# Edits to a minibinder against antibiotic biosynthesis monooxygenase

The target is an antibiotic biosynthesis monooxygenase from Nevskiaceae.

Target sequence: MASASVHPPASLSDAAAPQFAVLYQWSVKPGEVRNFVAAWTELTERIRVRFGSGGSRLHRSMQGTWIAYAQWPSQAASEAMSELLSQEGPLDPALRDRFLATIDDTWAPVLLSVHKDLLS

Starting binder sequence: QPPPLPSLKISRAELEAMLAGDEEAIRRYAARLEEETGPPSGLSDEELLRRLSRLFIFFGLPPAFRRLRRR

Backbone model:
């Protein structure tokens, strides 16, 4: 399965780099970590395949919450996904319900303009 | 210890109320979002709606959200 990856330029803003990123955070119910990771993975891959996101990484923080970093080629690409989902509903209602069942708290997403990208 | 990310925590109960279409729950989240993350002058209605919708990417946009836009 191909991974969409944009390599940063060696100089300032010479080539296409991801321009936008979103941080998501959740707390996961005790005993639900495997189910959370499976559902997050399926949802995230469905989003990537359908909408062309730039990649995502799931982390467990030292405070025990779970944080996902998601890159997008542009803010507009991410907003187009949000608009389409608002018209059509969730991509997979059963998968969404499985994901929702695994979490306790959620946090408002943090929107980021990517200023410099040195990830490899 | 590095500081945690600046972000609004939303309880399970608050999330469930918003997903069920409780307009007051959505308005409370909007007020918190603007207060905690917006500029002192406030956000335009359009910008606020865009930021509000981001919460629901994994959950689906509640029907009451569209009614808020029309007000």

All structures, and all gains, losses and neutral effects described here, are computed rather than measured.

## Mutant 1

The starting binder, the first parent, is altered by p.Ser7His + p.Leu8Glu. Its predicted grip is greatly loosened. In the binder's N-terminal loop, His7 gains contact with target Ala108, but Glu8 loses the packing and backbone hydrogen bond that leucine makes there. Glutamate may suit this nonpolar spot poorly, although the two effects cannot be separated.

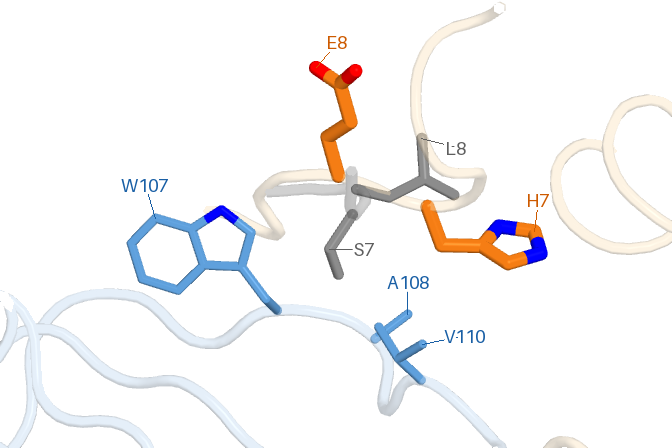
The p.Ser7His + p.Leu8Glu sites, with old side chains in gray, new ones in orange, and target Trp107, Ala108 and Val110 in blue. These views use one predicted model apiece and draw its polar contacts as dashes; a bond that most other predictions lack is treated as absent in the text.

## Mutant 2

Modeling p.Arg54Phe suggests better binding. In the binder's third helix, arginine lies against target Phe20, Pro109 and Leu111 and hydrogen-bonds to Ser78. Phenylalanine gives up that bond but keeps the packing, extends it to target Val22, Trp72, Ser78 and Met81, and bonds through its backbone to Tyr24. A ring probably fills this largely hydrophobic pocket better than a charged chain. This mutant becomes the parent.

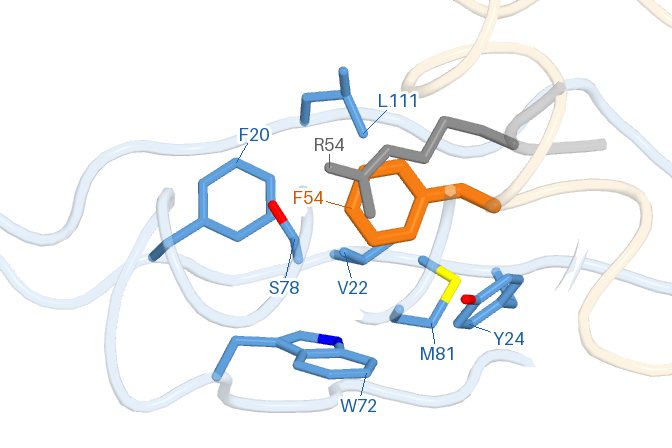
The p.Arg54Phe site with target Phe20, Val22, Trp72, Met81 and Leu111.

## Mutant 3

When p.Leu15Phe + p.Leu55Val is modeled, the complex is destabilized. Phe15, in the binder's first helix, gains contact with target Leu100, while Val55, in the third, still meets target Pro109. Elsewhere, binder Tyr29 and Leu49 lose packing and new polar contacts form. These mixed changes do not clearly explain the decline.

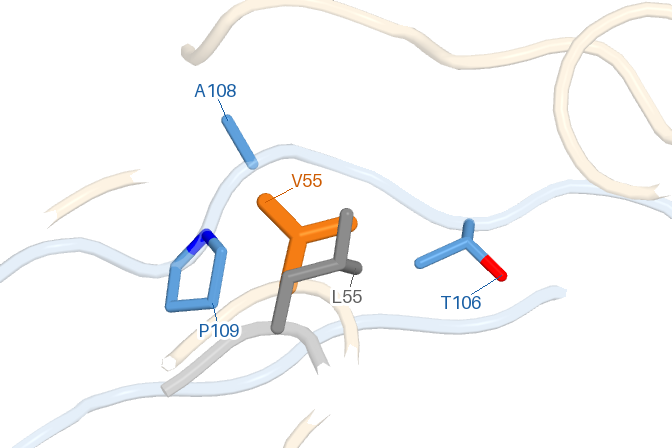
The p.Leu55Val site with target Thr106, Ala108 and Pro109.

## Mutant 4

The pair p.Arg12Ala + p.Tyr29Phe is predicted to make binding neither tighter nor looser than the parent's. In the binder's first helix, Ala12 loses arginine's hydrogen bonds to the backbone of target Leu100 and Ile103, but removes a like charge near Lys29 and gains a backbone bond to Asp104. Binder Phe29, in the second helix, leaves target Ala108. Gains and losses may cancel, and the parent is retained.

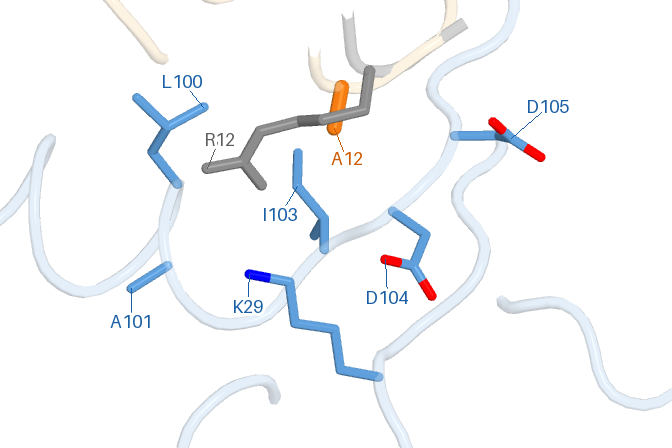
The p.Arg12Ala site with target Lys29, Leu100, Ile103 and Asp104.

## Mutant 5

The binder is altered by p.Arg12Gln + p.Phe56Ile. Its computed grip is much weakened. Binder Gln12 rests against target Asp104 without arginine's bonds to Leu100 and Ile103, and binder loop position 56 loses a glancing contact with target Leu85. Alanine also forfeits those bonds in the neutral fourth mutant, so their loss alone is an unlikely explanation.

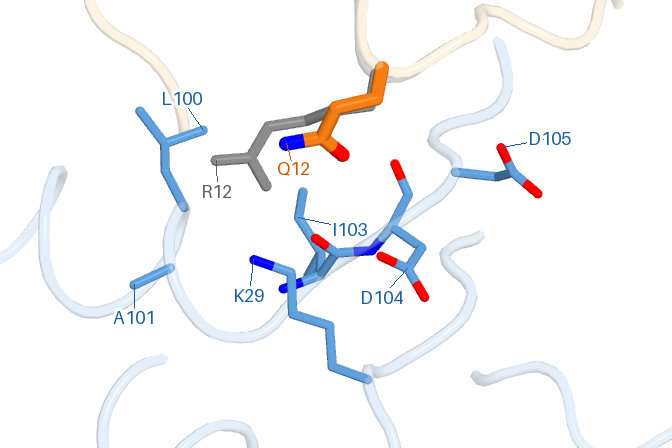
The p.Arg12Gln site with target Lys29, Leu100, Ile103 and Asp104.

## Mutant 6

Modeling p.Phe54Met + p.Phe58Gln suggests poorer binding. Binder Met54 stays in the pocket but no longer reaches target Trp72, Ser78 or Met81. In the following loop, binder Gln58 keeps target Tyr24 and Leu43 but loses Trp26, Trp40, Ile47 and Phe99. Reduced hydrophobic burial at either position could be responsible.

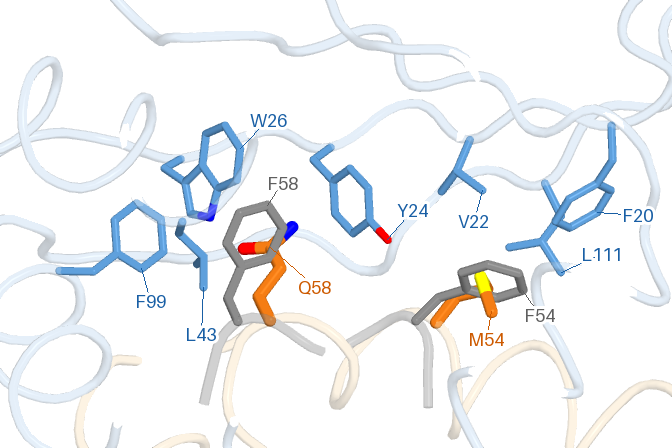
The p.Phe54Met + p.Phe58Gln sites with target Phe20, Tyr24, Trp26, Leu43 and Phe99.

## Mutant 7

When p.Pro6Ser + p.Phe59Gln is modeled, the complex is stabilized. Binder loop position 6 only grazes the target before and after. At binder loop position 59, glutamine leaves target Phe99, Leu100 and Ile103 and lies against Pro90 and Arg96, where a polar side chain may be better accommodated. Neither edit is tested alone here, and both pass into the new parent.

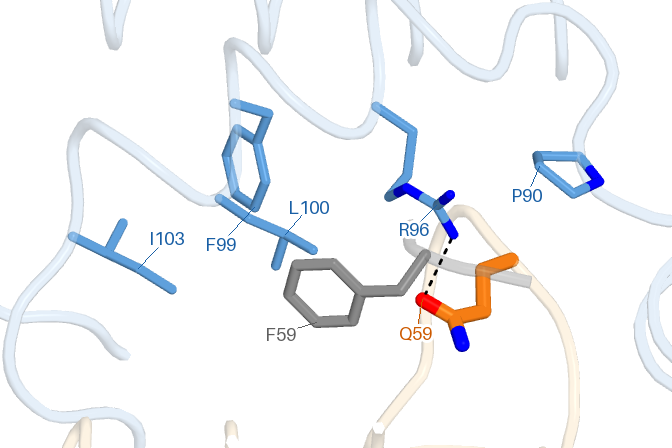
The p.Phe59Gln site with target Pro90, Arg96, Phe99, Leu100 and Ile103.

## Mutant 8

The pair p.Leu5Phe + p.Leu55Phe is expected to give a far looser binder. Binder Phe5, in the N-terminal loop, settles against target Leu23, and binder Phe55 extends from target Pro109 to Thr106 and Ala108. However, binder Ile10 loses target Trp107 and Ala108, and binder Phe54 loses target Pro109. The added bulk may displace useful neighbors.

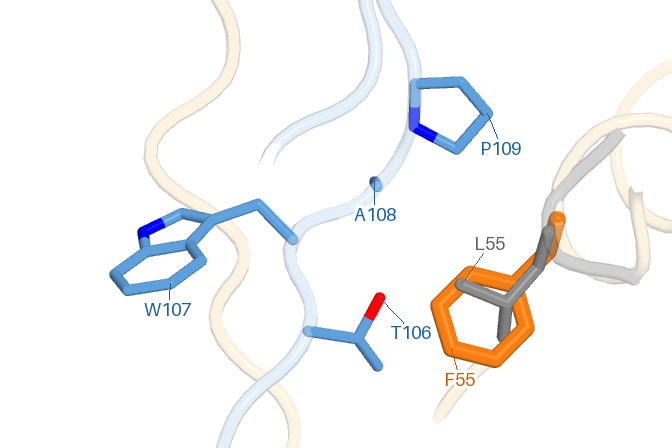
The p.Leu55Phe site with target Thr106, Trp107, Ala108 and Pro109.

## Mutant 9

The binder is altered by p.Ile57Gly. Its predicted hold is sharply weakened. Isoleucine in this binder loop rests on target Tyr24, whereas glycine only brushes target Met81, Ser82 and Leu85. The edit probably removes a hydrophobic anchor, and glycine's flexibility may also make the loop costlier to order.

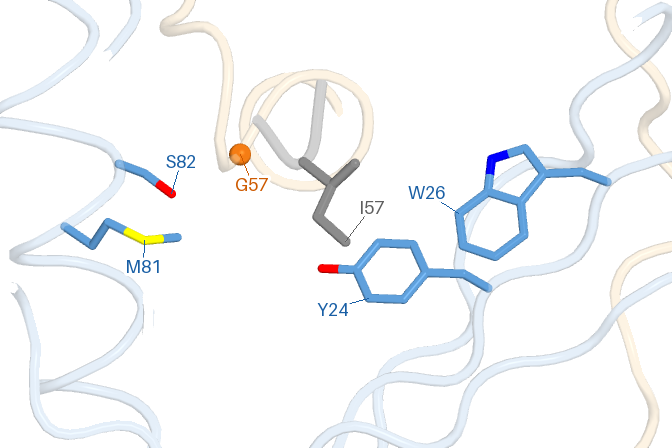
The p.Ile57Gly site with target Tyr24, Trp26, Met81 and Ser82.

## Mutant 10

Modeling p.Arg12Ile + p.Gly60Tyr suggests much poorer binding. Binder Ile12 replaces hydrogen bonds to target Leu100 and Ile103 with packing, while Tyr60 in the binder loop spreads over target Leu85, Ser86, Gly89 and Pro90. Binder Phe54 and Leu55 both lose target Pro109, so the new contacts may come at the cost of seating the third helix.

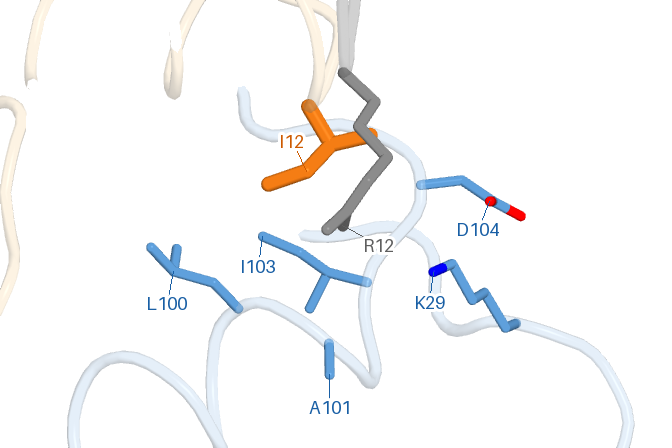
The p.Arg12Ile site with target Lys29, Leu100, Ile103 and Asp104.

## Mutant 11

When p.Phe54Tyr + p.Phe58Gly is modeled, the complex is stabilized. Binder Tyr54 retains packing with target Phe20, Val22, Pro109 and Leu111 and adds hydrogen bonds to Ser78 and Glu79. Binder Gly58 gives up target Trp40, Leu43, Ile47 and Phe99 but forms a backbone hydrogen bond with Leu91. Tyrosine plausibly satisfies both the nonpolar and polar parts of the pocket, while glycine may let the backbones approach. The credit cannot be divided, and both edits enter the parent.

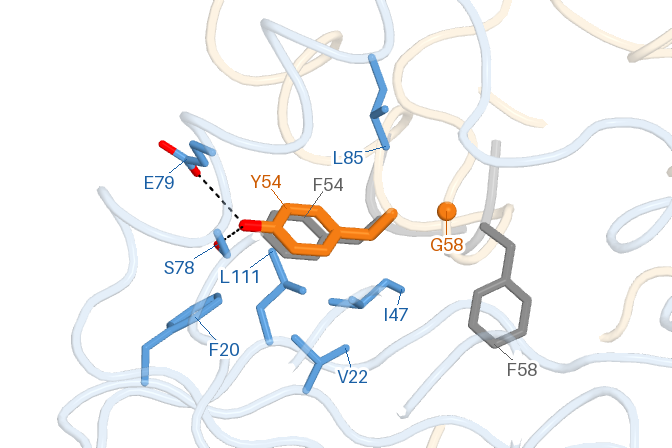
The p.Phe54Tyr + p.Phe58Gly sites with target Phe20, Val22, Ile47, Ser78 and Glu79.

## Mutant 12

The edit p.Lys9Leu is predicted to give a much looser binder. In the binder's strand, both side chains lie against target Asp105 and Trp107, but leucine cannot complement the aspartate's negative charge. Binder Pro4, Leu5 and Ser6 also lose their packing. The missing charge may weaken the strand's attachment and unsettle the preceding loop.

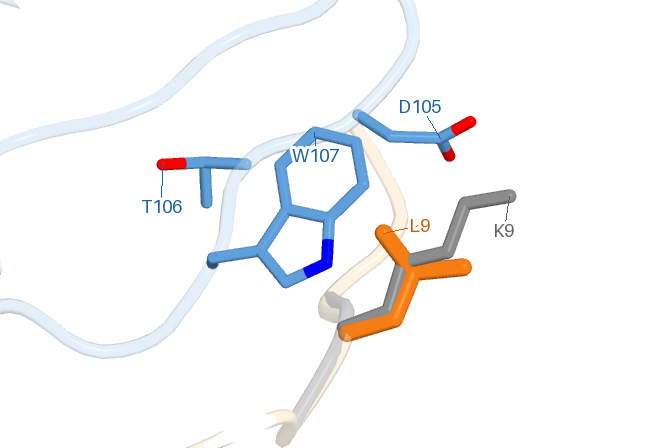
The p.Lys9Leu site with target Asp105, Thr106 and Trp107.

## Mutant 13

The binder is altered by p.Gln59Leu. Its modeled grip is greatly loosened. Leucine trades glutamine's contact with target Pro90 and hydrogen bond to Arg96 for packing against Phe99 and Leu100, resembling the earlier phenylalanine. Binder Ile10 also loses target Trp107 and Ala108. This single edit supports a preference for glutamine's polar interaction over hydrophobic contact here.

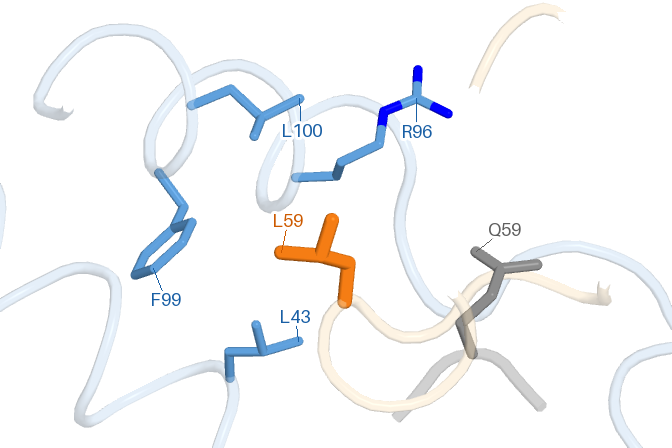
The p.Gln59Leu site, with the old binder superimposed on the new pose, beside target Leu43, Arg96, Phe99 and Leu100.

## Mutant 14

Modeling p.Ser6Pro + p.Tyr54Arg suggests far poorer binding. Both edits restore starting residues. Binder Pro6 loses serine's contact with target Ala108. Binder Arg54 keeps target Phe20, Leu111 and Ser78 but loses Val22, Pro109 and the bond to Glu79. This agrees with the pocket's apparent preference for a ring, although proline may contribute.

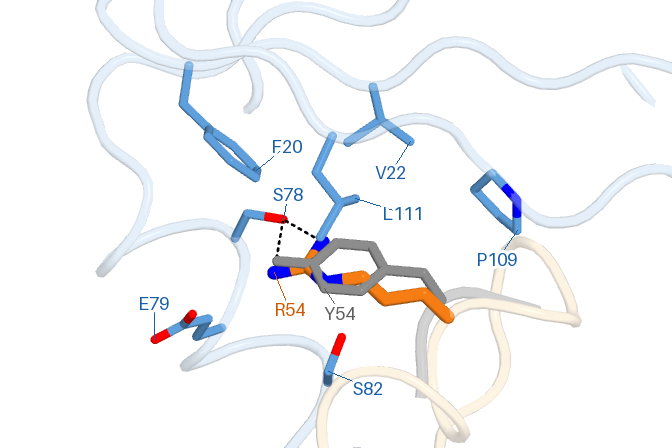
The p.Tyr54Arg site with target Phe20, Val22, Ser78, Glu79 and Pro109.

## Mutant 15

When p.Lys9Arg is modeled, the complex is essentially unaffected. Arginine, like lysine, lies against target Asp105 and Trp107. Because leucine touches the same residues yet fares much worse, positive charge is probably what matters. The parent keeps lysine.

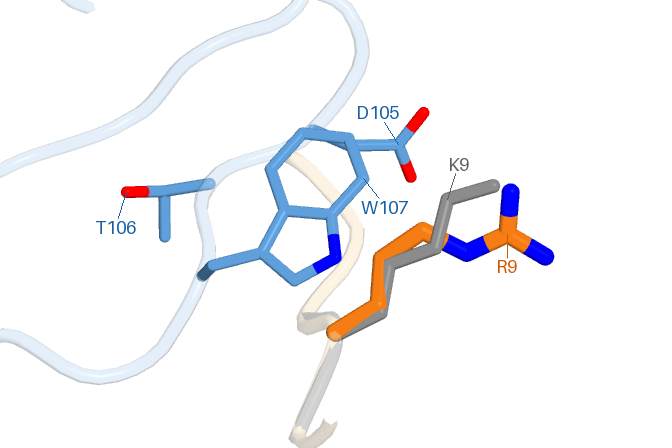
The p.Lys9Arg site with target Asp105, Thr106 and Trp107.

## Mutant 16

The pair p.Arg12Gln + p.Leu33Val is expected to give a looser binder than the parent. Binder Gln12 replaces the like-charge approach to target Lys29 with a hydrogen bond, and bonds to the backbone of Leu100 instead of Ile103. Val33, in the binder's second helix, loses a marginal contact with target Ala108. Binder Pro4 and Leu15 also lose packing, which may outweigh the new bonds, but neither edit can be singled out.

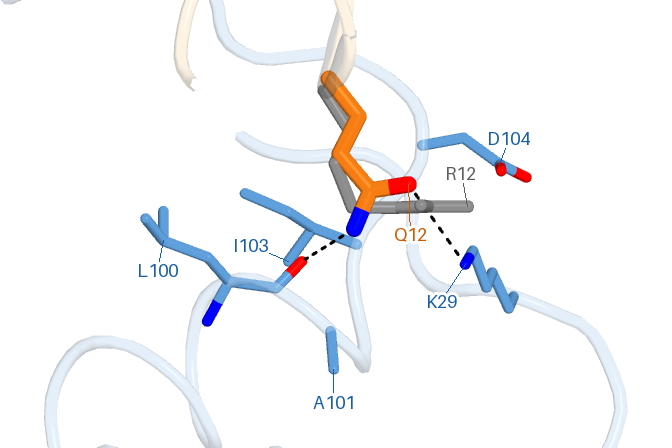
The p.Arg12Gln site with target Lys29, Leu100, Ile103 and Asp104.

## Final design and target preferences

The best design is mutant 11, carrying p.Pro6Ser + p.Arg54Tyr + p.Phe58Gly + p.Phe59Gln relative to the start. It is predicted to bind far better than the starting binder, with a confidently modeled interface.

Final binder sequence: QPPPLSSLKISRAELEAMLAGDEEAIRRYAARLEEETGPPSGLSDEELLRRLSYLFIGQGLPPAFRRLRRR

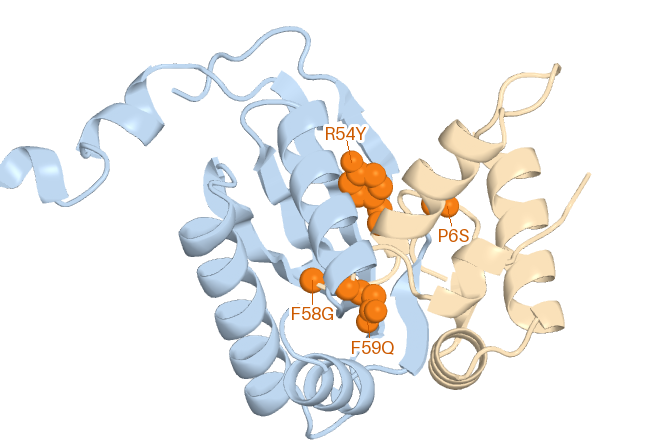
The whole final complex, with the target pale blue, the binder pale orange and side chains that differ from the start as orange spheres.

The predictions favor an aromatic residue at binder position 54, set among target Phe20, Val22, Pro109 and Leu111, with tyrosine also bonding to Ser78 and Glu79. In the following binder loop, they favor hydrophobic Ile57 against target Tyr24 and polar Gln59 beside target Pro90 and Arg96. Binder Gly58, which bonds to target Leu91, is supported only in combination with binder Tyr54.

A second attachment comes from binder Leu8 and Ile10, whose backbones pair with target Ala108 and Thr106. Between them, the predictions favor lysine or arginine at binder position 9, next to target Asp105.

The clearest things to avoid in the binder are leucine at 9 or 59, glycine at 57 and arginine at 54. Glutamate at 8, glutamine or isoleucine at 12, replacements of Leu55 and tyrosine at 60 are also disfavored, though only as parts of paired edits. Overall, the predictions favor added hydrophobic contact only where it leaves both attachments in place.